The target was a CENP-V/GFA domain-containing protein from Pseudomonadota, possibly represented here by a single domain.

Target sequence: MKPSELEMQAGGCVCKKVRYSLIGSPLRVTICHCTWCQRRTGSAFGVELVFHEDQVLFHPDTLSVYRHISDESGRWLDQHFCNNCGSSIGLTLESVPSIQSISVGTLDKQNWSELTNLERRHVFVRSARQWSDIPGDVEQYEEHFRN

The starting design was a 94-residue minibinder: QETPAEKIERLKKRIQEEIDKLKNPAIKKVVQEALDAARAGATSVTLEFNGESVEVDISNEIDLWAFLYDLLQFLKSPSADSTEAFLEFIRLLQ

A model of the two together, with the target as the first chain:
């Protein structure tokens, strides 16, 4: 049995009412600098592990969805969050069907070594806060990420 | 919000669609029997093929989901009809 197939990951919200299990590797890591990601996280940017929806199993309790309609595209973006403690869990998007992202800070394990080797994709870099450092040696996009 | 049970049922439907595309009848028989056992509420499934065998515990939602995910990835692969690839899949589950 391969070790990677045995190492499922888990995570959840601050109050632990929302939990999830993950199987397999994320497709990529997206660092989104758009102003919506800044506002929804209260951070300089959003950091999302991008999975296929089949790779994620939620154990919902207080898991809720807030639907945002993008002013730029008119498409919906769903923020999944705990309605008890407010933790942002991940996103689903109309424009990228079959994708479930997980907000990286909700993982239980800080040292998931597989993440260090994944493609990191910075999107909407035009909206980045001036004091945020974006590595010059990674892919950068001026617009929304693709699949 | 899709529940675990809804996701599991959706995975079973997608697995059936991939089984229906298989051309190798020996592989098709084994994977169809595994899916049928999961649908019937079995607590384990056995995959036996060409001298290799594995019994997979599916008695809880996480183990069932993980098995269905792994089976679906194999069935979606370009090697889904390959005897050698299926033996390798069984060995990985061991």
């Amino acid at each position: 049995m391969k070790p990677s197939e045995l190492e499922m990951q888990a995570g959840g919200c601050v109050c632990k009412k929302v939990r999830y299990s993950l199987i397999g590797s994320p497709l990529r890591v997206t660092i989104c600098h758009c102003t919506w990601c800044q506002r929804r996280t209260g951070s300089a940017f959003g950091v999302e592990l991008v999975f296929h929806e089949d790779q994620v199993l939620f154990h919902p309790d207080t898991l809720s969805v807030y639907r945002h309609i993008s002013d730029e595209s008119g498409r919906w973006l769903d923020q999944h969050f705990c309605n008890n403690c407010g933790s942002s869990i991940g996103l689903t998007l109309e424009s990228v069907p079959s994708i479930q992202s997980i907000s990286v800070g909700t993982l239980d394990k800080q040292n998931w070594s597989e993440l260090t080797n994944l493609e990191r994709r910075h999107v909407f870099v035009r909206s980045a806060r001036q004091w945020s450092d974006i590595p010059g040696d990674v892919e950068q996009y001026e617009e929304h990420f693709r699949n | 919000q899709e529940t675990p049970a809804e996701k599991i049922e959706r995975l079973k439907k997608r697995i059936q669609e991939e089984i229906d595309k298989l051309k190798n009848p020996a592989i098709k028989k084994v994977v169809q029997e595994a899916l049928d056992a999961a649908r019937a509420g079995a607590t384990s499934v056995t995959l036996e093929f060409n001298g290799e065998s594995v019994e997979v515990d599916i008695s809880n939602e996480i183990d069932l989901w993980a098995f269905l995910y792994d089976l679906l990835q194999f069935l979606k692969s370009p090697s889904a009809d390959s005897t050698e690839a299926f033996l390798e899949f069984i060995r990985l589950l061991q």

The site on the target combined exposed strand residues, including Ile23 and Leu57, with a short helix carrying Glu53 and Asp54 and the nearby N-terminal segment. All structures and outcomes described here were computed, and none was measured. Each variant was built on the best design so far, the incumbent, and compared with it. Substitutions always refer to the binder.

## Variant 1: positions 14, 69 and 93

Lysine was put in place of Arg14, leucine in place of Tyr69 and glutamate in place of Leu93. Arg14 had formed a salt bridge with target Asp54, Tyr69 had rested on target Ile23, Asp54 and Gln55, and Leu93 had grazed target Met1.

The variant was a much poorer predicted binder. Lys14 paired with both target Glu53 and Asp54, but Leu69 no longer reached target Gln55. Losing the broad aromatic ring may have outweighed the preserved charge.

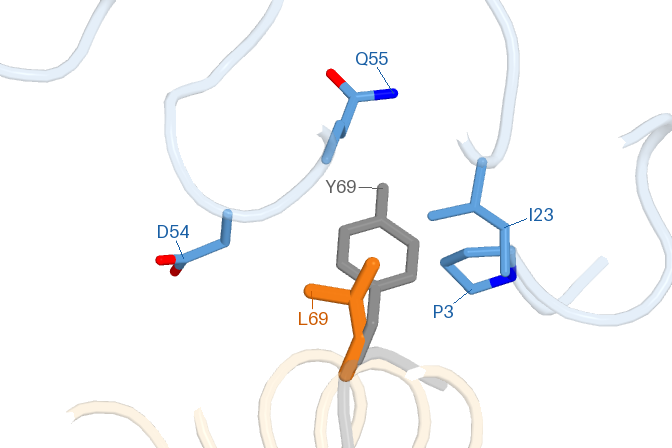
Leucine (orange) in place of Tyr69 (gray), with target Pro3, Ile23, Asp54 and Gln55 (blue). Here and below, any dashes link polar atoms that lie close in one sampled model; the text goes by what most predictions agree on, which may be fewer bonds.

## Variant 2: positions 1, 62 and 94

Leucine replaced Gln1, tryptophan replaced Ile62 and phenylalanine replaced Gln94. The old residues had lain against target Leu63, against His59 and marginally against Met1, respectively.

This combination underperformed in silico. Leu1 added target Val65, while Trp62 left His59 for target Tyr20, Ser21 and Leu57. The extra hydrophobic contact brought no advantage, and the structure did not show why.

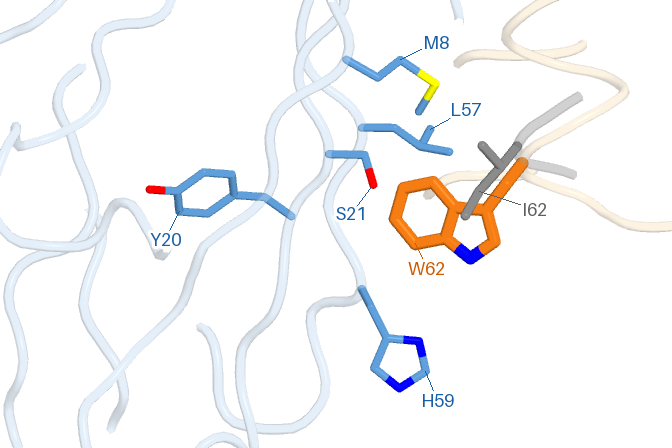
Tryptophan in place of Ile62, with target Tyr20, Ser21, Leu57 and His59.

## Variant 3: positions 10 and 65

Asparagine stood in place of Arg10, which had paired with target Glu53 and Asp54, and methionine in place of Trp65. From the third helix, that tryptophan had covered target Met8, Ser21 to Ile23 and Gln55 to Leu57, and hydrogen-bonded to the Asp54 backbone.

Predicted binding was far poorer, and no reliable pose emerged. Methionine lacks the flat ring and its NH donor, and asparagine lacks the charge, so either loss could have been responsible.

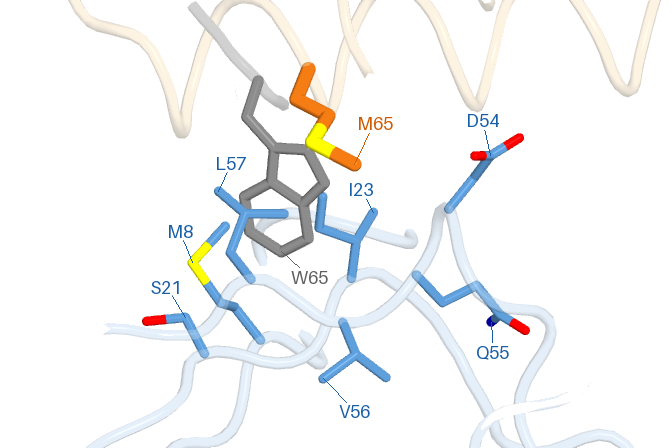
Methionine in place of Trp65, with target Met8, Ile23, Asp54 and Leu57.

## Variant 4: positions 12, 70 and 77

The substitutions were methionine in place of Lys12, alanine in place of Asp70 and glutamine in place of Ser77. Only Asp70 had approached the target, brushing its Glu5 and Ile23.

The variant outperformed the starting design in silico and became the incumbent. None of the new residues made steady contact, but binder Glu55 and Asp57, in the second strand, gained backbone hydrogen bonds to target Met1, and binder Val56 met target Pro3. Removing a carboxylate near target Glu5 may have eased repulsion, although that change was not tested alone.

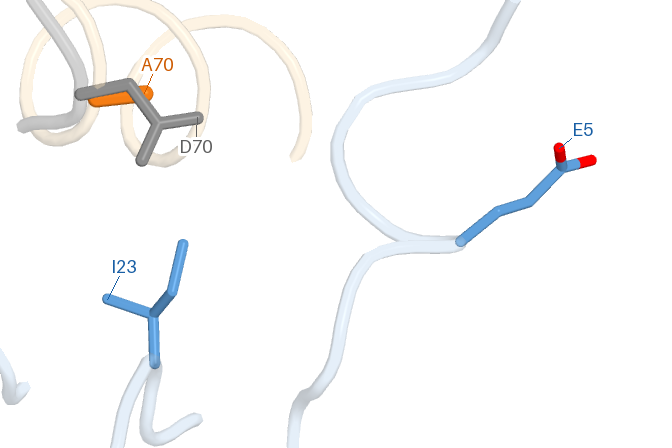
Alanine in place of Asp70, with target Glu5 and Ile23.

## Variant 5: positions 5 and 18

Glutamate was placed at Ala5 and arginine at Glu18, first-helix positions without steady target contact.

Predicted binding was essentially unchanged, so the incumbent was kept. The new side chains also stayed clear of the target, which probably explained the indifference to their charge.

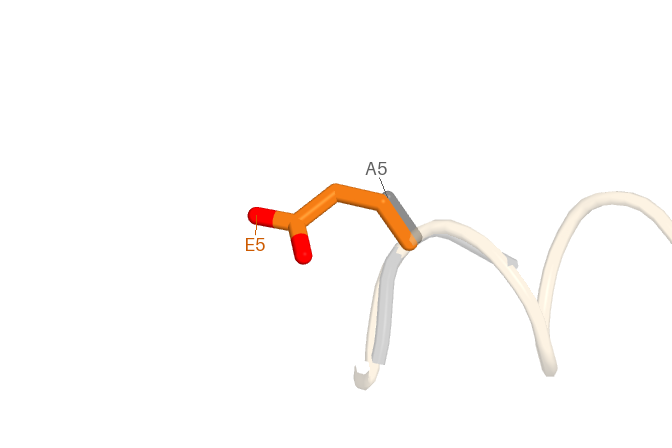
Glutamate in place of Ala5, with no target residue close enough to draw.

## Variant 6: positions 61 and 69

Aspartate took the place of both Glu61, which had skimmed target Leu57 and His59, and Tyr69, which had lain on target Ile23, Asp54 and Gln55.

A much poorer predicted binder resulted. Asp69 kept only target Ile23, and binder Trp65 lost its hydrogen bond, as Arg10 did its salt bridge to target Glu53. As with leucine, a smaller residue probably covered this patch inadequately, here with an added negative charge near target Asp54.

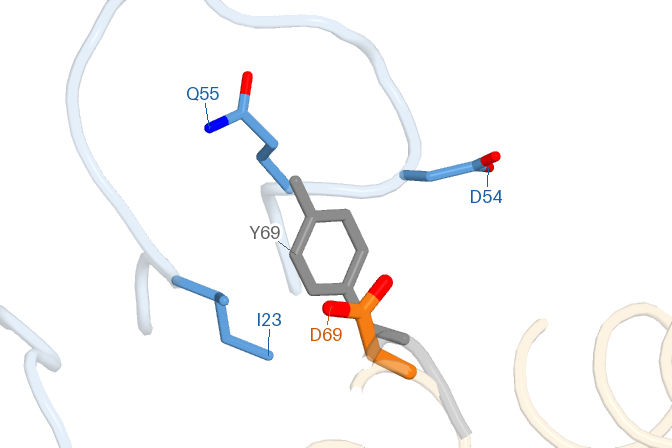
Aspartate in place of Tyr69, with target Ile23, Asp54 and Gln55.

## Variant 7: positions 55 and 67

Glutamine replaced Glu55, whose backbone had bonded to target Met1, and glutamate replaced Phe67, which had leaned on target Pro3.

The variant underperformed severely in silico, and its placement was uncertain. Glutamine can make the same backbone bond, so the charge introduced at a hydrophobic contact was the likelier cause.

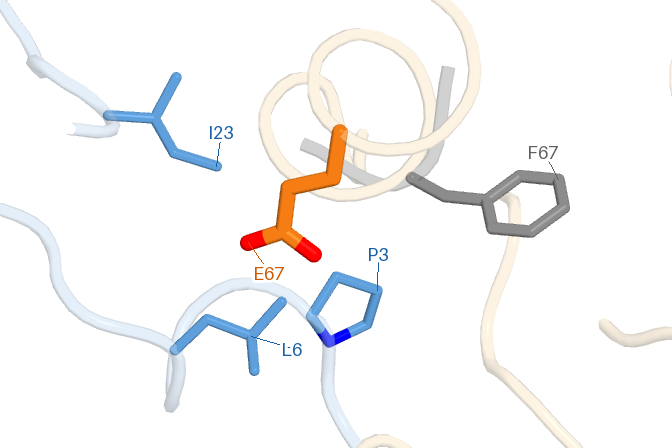
Glutamate in place of Phe67, overlaid on the earlier pose, with target Pro3, Leu6 and Ile23.

## Variant 8: positions 61 and 65

This variant had lysine in place of Glu61, at the fringe of target Leu57 and His59, and arginine in place of Trp65, which had spanned the strands around target Ile23 and Leu57.

It was a far poorer predicted binder, with no dependable pose. Although acidic target residues lay nearby, the surface beneath the tryptophan was largely nonpolar and presumably ill suited to arginine.

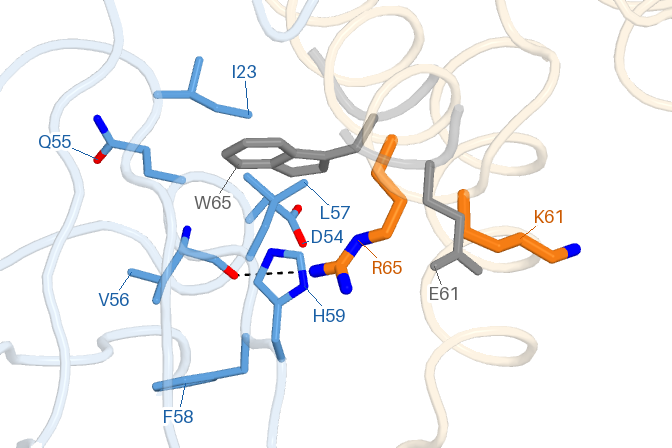
Arginine in place of Trp65 and lysine in place of Glu61, with target Ile23, Asp54, Leu57 and His59.

## Variant 9: positions 10, 57 and 65

Histidine replaced Arg10, valine replaced Asp57 and methionine replaced Trp65. Arg10 had paired with target Glu53 and Asp54, Asp57 had engaged target Met1 and Lys2, and Trp65 had covered the strand surface.

Performance in silico fell sharply, and the complex could not be modelled with confidence. The result echoed variant 3, but removing salt bridges along with the ring again prevented attribution.

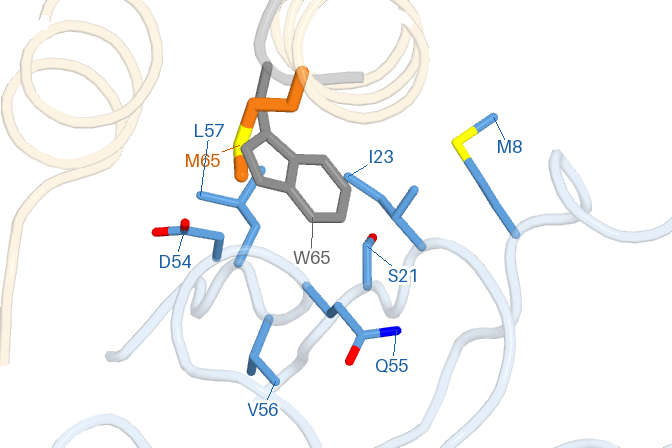
Methionine in place of Trp65, with target Ser21, Ile23, Val56 and Leu57.

## Variant 10: positions 11, 14 and 65

Isoleucine was put in place of Leu11, asparagine in place of Arg14 and leucine in place of Trp65. All had contacted target Asp54, by packing, a salt bridge and a hydrogen bond, respectively.

The variant was a markedly poorer predicted binder. Ile11 preserved its contact, Asn14 made no steady one, and Leu65 retained only target Ile23 and Leu57. Hydrophobicity alone apparently could not reproduce the reach of tryptophan.

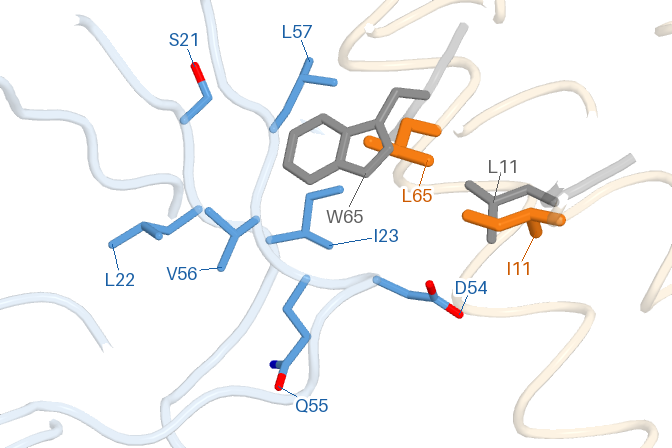
Leucine in place of Trp65 and isoleucine in place of Leu11, with target Ile23, Asp54 and Leu57.

## Variant 11: positions 10 and 65

Tyrosine stood in place of Arg10, the partner of target Glu53 and Asp54, and lysine in place of Trp65, which had lain over target Ile23 and Leu57.

This pair underperformed badly in silico and yielded no trustworthy pose. It plausibly inverted the required chemistry, offering a ring to the acidic patch and a charge to the nonpolar one.

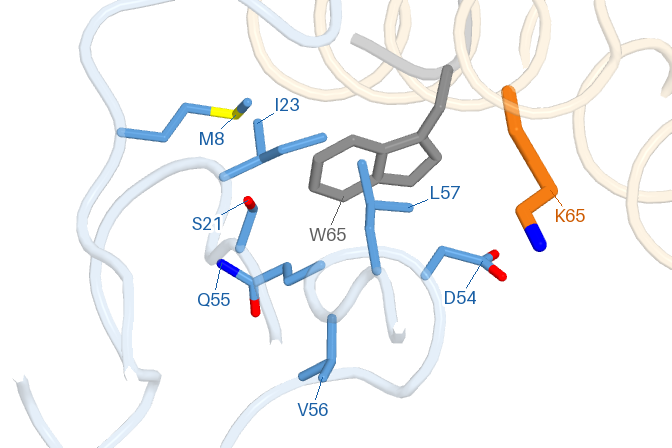
Lysine in place of Trp65, with target Met8, Ile23, Asp54 and Leu57.

## Variant 12: positions 7 and 63

Glycine replaced Lys7, which had touched target Leu57 and hydrogen-bonded to the backbone of target Glu53 and Val56. Isoleucine replaced Asp63, which had packed on target Pro3, paired with Lys2 and hydrogen-bonded to Ser4.

The variant was a better predicted binder and became the incumbent. Neither new residue held a steady contact, and the pose shifted, releasing the strand contacts gained in variant 4. Binder Pro4 now met target His59, and Arg10 packed on target Glu53 and bonded to its backbone. The lost polar contacts may have held a less favorable orientation, though the two substitutions could not be separated.

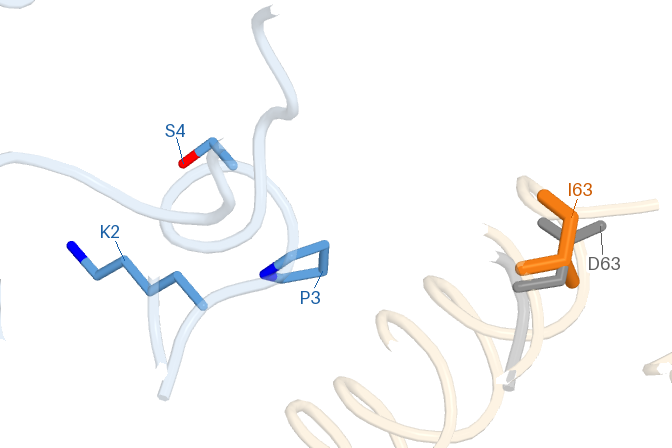
Isoleucine in place of Asp63, with target Lys2, Pro3 and Ser4.

## Variant 13: positions 1, 14 and 74

The variant carried valine in place of Gln1, glutamate in place of Arg14 and leucine in place of Phe74. Gln1 had rested on target Pro60 and Leu63, Arg14 had paired with target Glu53 and Asp54, and Phe74 had grazed target Met1.

Predicted binding was much poorer, with no convincing pose. Charge reversal opposite the acidic helix was the most plausible explanation.

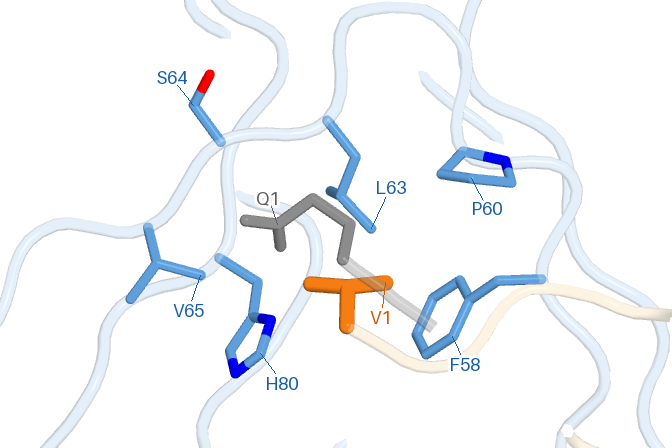
Valine in place of Gln1, overlaid on the earlier pose, with target Pro60, Leu63 and Val65.

## Variant 14: positions 65, 73 and 93

Tyrosine replaced Trp65 on the strand surface, isoleucine replaced Gln73 against target Met1, and tryptophan replaced Leu93, which had brushed target Met8.

In silico, the variant underperformed by a wide margin. Ile73 kept target Met1 and Trp93 reached target Leu6. Tyr65 hydrogen-bonded to the backbone of target Asp54 and Val56, but lost target Met8, Ser21, Leu22 and Gln55. Even an aromatic donor seemed insufficient without the larger ring system.

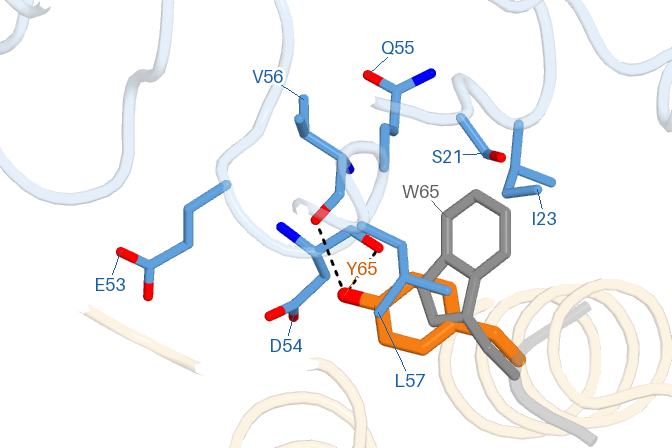
Tyrosine in place of Trp65, with target Ser21, Ile23, Asp54 and Val56.

## Variant 15: positions 1, 14 and 86

Tryptophan took the place of Gln1, which had touched target Pro60 and Leu63. Tyrosines replaced Arg14, paired with target Glu53 and Asp54, and Phe86, at the edge of target Met1.

The result was a poorer predicted binder. Trp1 kept the same partners and Tyr86 had none, while Tyr14 only skimmed target Asp54. New contacts with the target's N-terminal segment apparently did not offset the lost salt bridges.

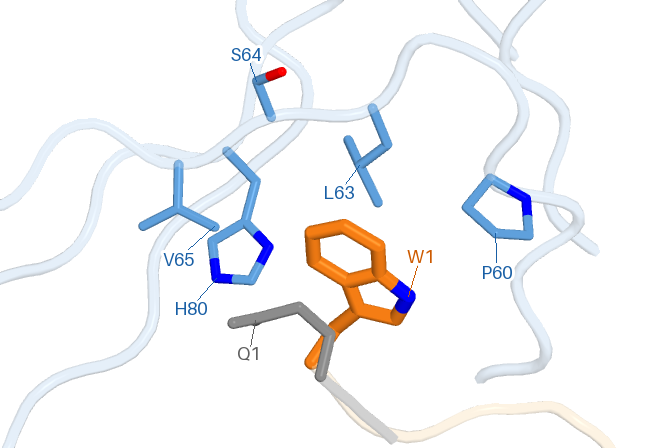
Tryptophan in place of Gln1, with the old binder overlaid on the new pose, beside target Pro60 and Leu63.

## Variant 16: positions 14, 61 and 70

Tyrosine was put in place of Arg14, lysine in place of Glu61 and methionine in place of Ala70. Arg14 had paired with target Glu53 and Asp54, Glu61 had hydrogen-bonded to target His59, and Ala70 had grazed target Met1 and Leu6.

The variant fell far below the incumbent in silico and lacked a reliable pose. Because Tyr14 had accompanied a milder decline in variant 15, the lysine or the bulkier methionine probably contributed.

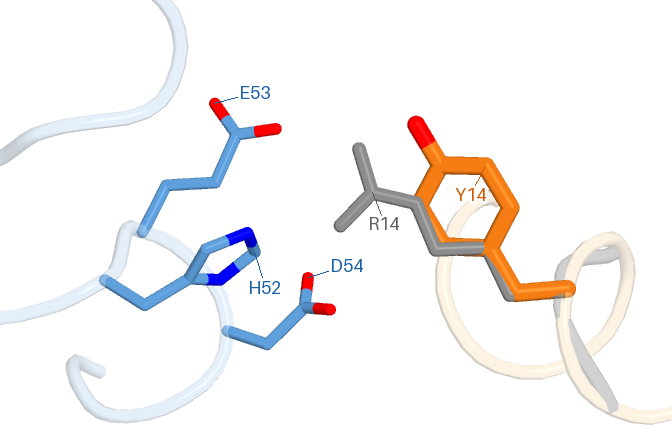
Tyrosine in place of Arg14, overlaid on the earlier pose, with target His52, Glu53 and Asp54.

## The final design and the target's preferences

Variant 12 was the best overall, a far better predicted binder than the starting design, with a confidently modelled interface. It carried Gly7, Met12, Ile63, Ala70 and Gln77.

Final sequence: QETPAEGIERLMKRIQEEIDKLKNPAIKKVVQEALDAARAGATSVTLEFNGESVEVDISNEIILWAFLYALLQFLKQPSADSTEAFLEFIRLLQ

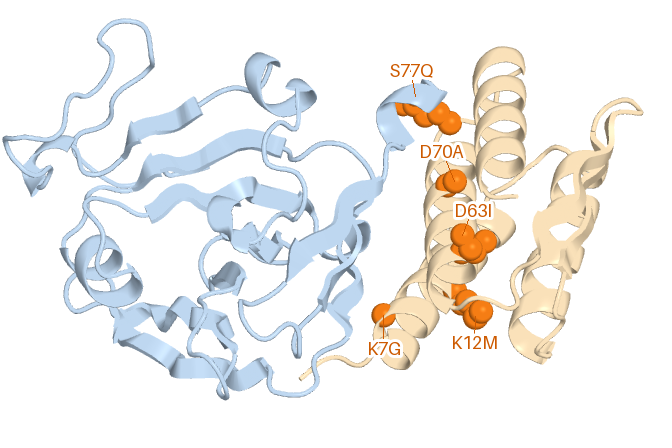
The final complex, with the target pale blue, the binder pale orange and side chains differing from the start as orange spheres.

The predictions favored tryptophan at binder position 65, covering the target strands and bonding to the Asp54 backbone, and tyrosine at 69, lying over target Leu6, Ile23, Asp54 and Gln55. They also favored arginines at binder positions 10 and 14, facing target Glu53 and Asp54. Around this core, binder Glu61 and Ile62 met target His59, while Ala85, Glu88 and Phe89 in the fourth helix lay against the target's N-terminal segment.

Since substitutions always came in groups, these preferences remained inferences. The predictions argued against smaller or charged residues at 65 and 69, neutral or acidic ones at 10 and 14, and probably a charge at 67. Both gains came with the removal of an aspartate near the target's N-terminus, among other changes, and neither came from a new side chain making steady contact with the target.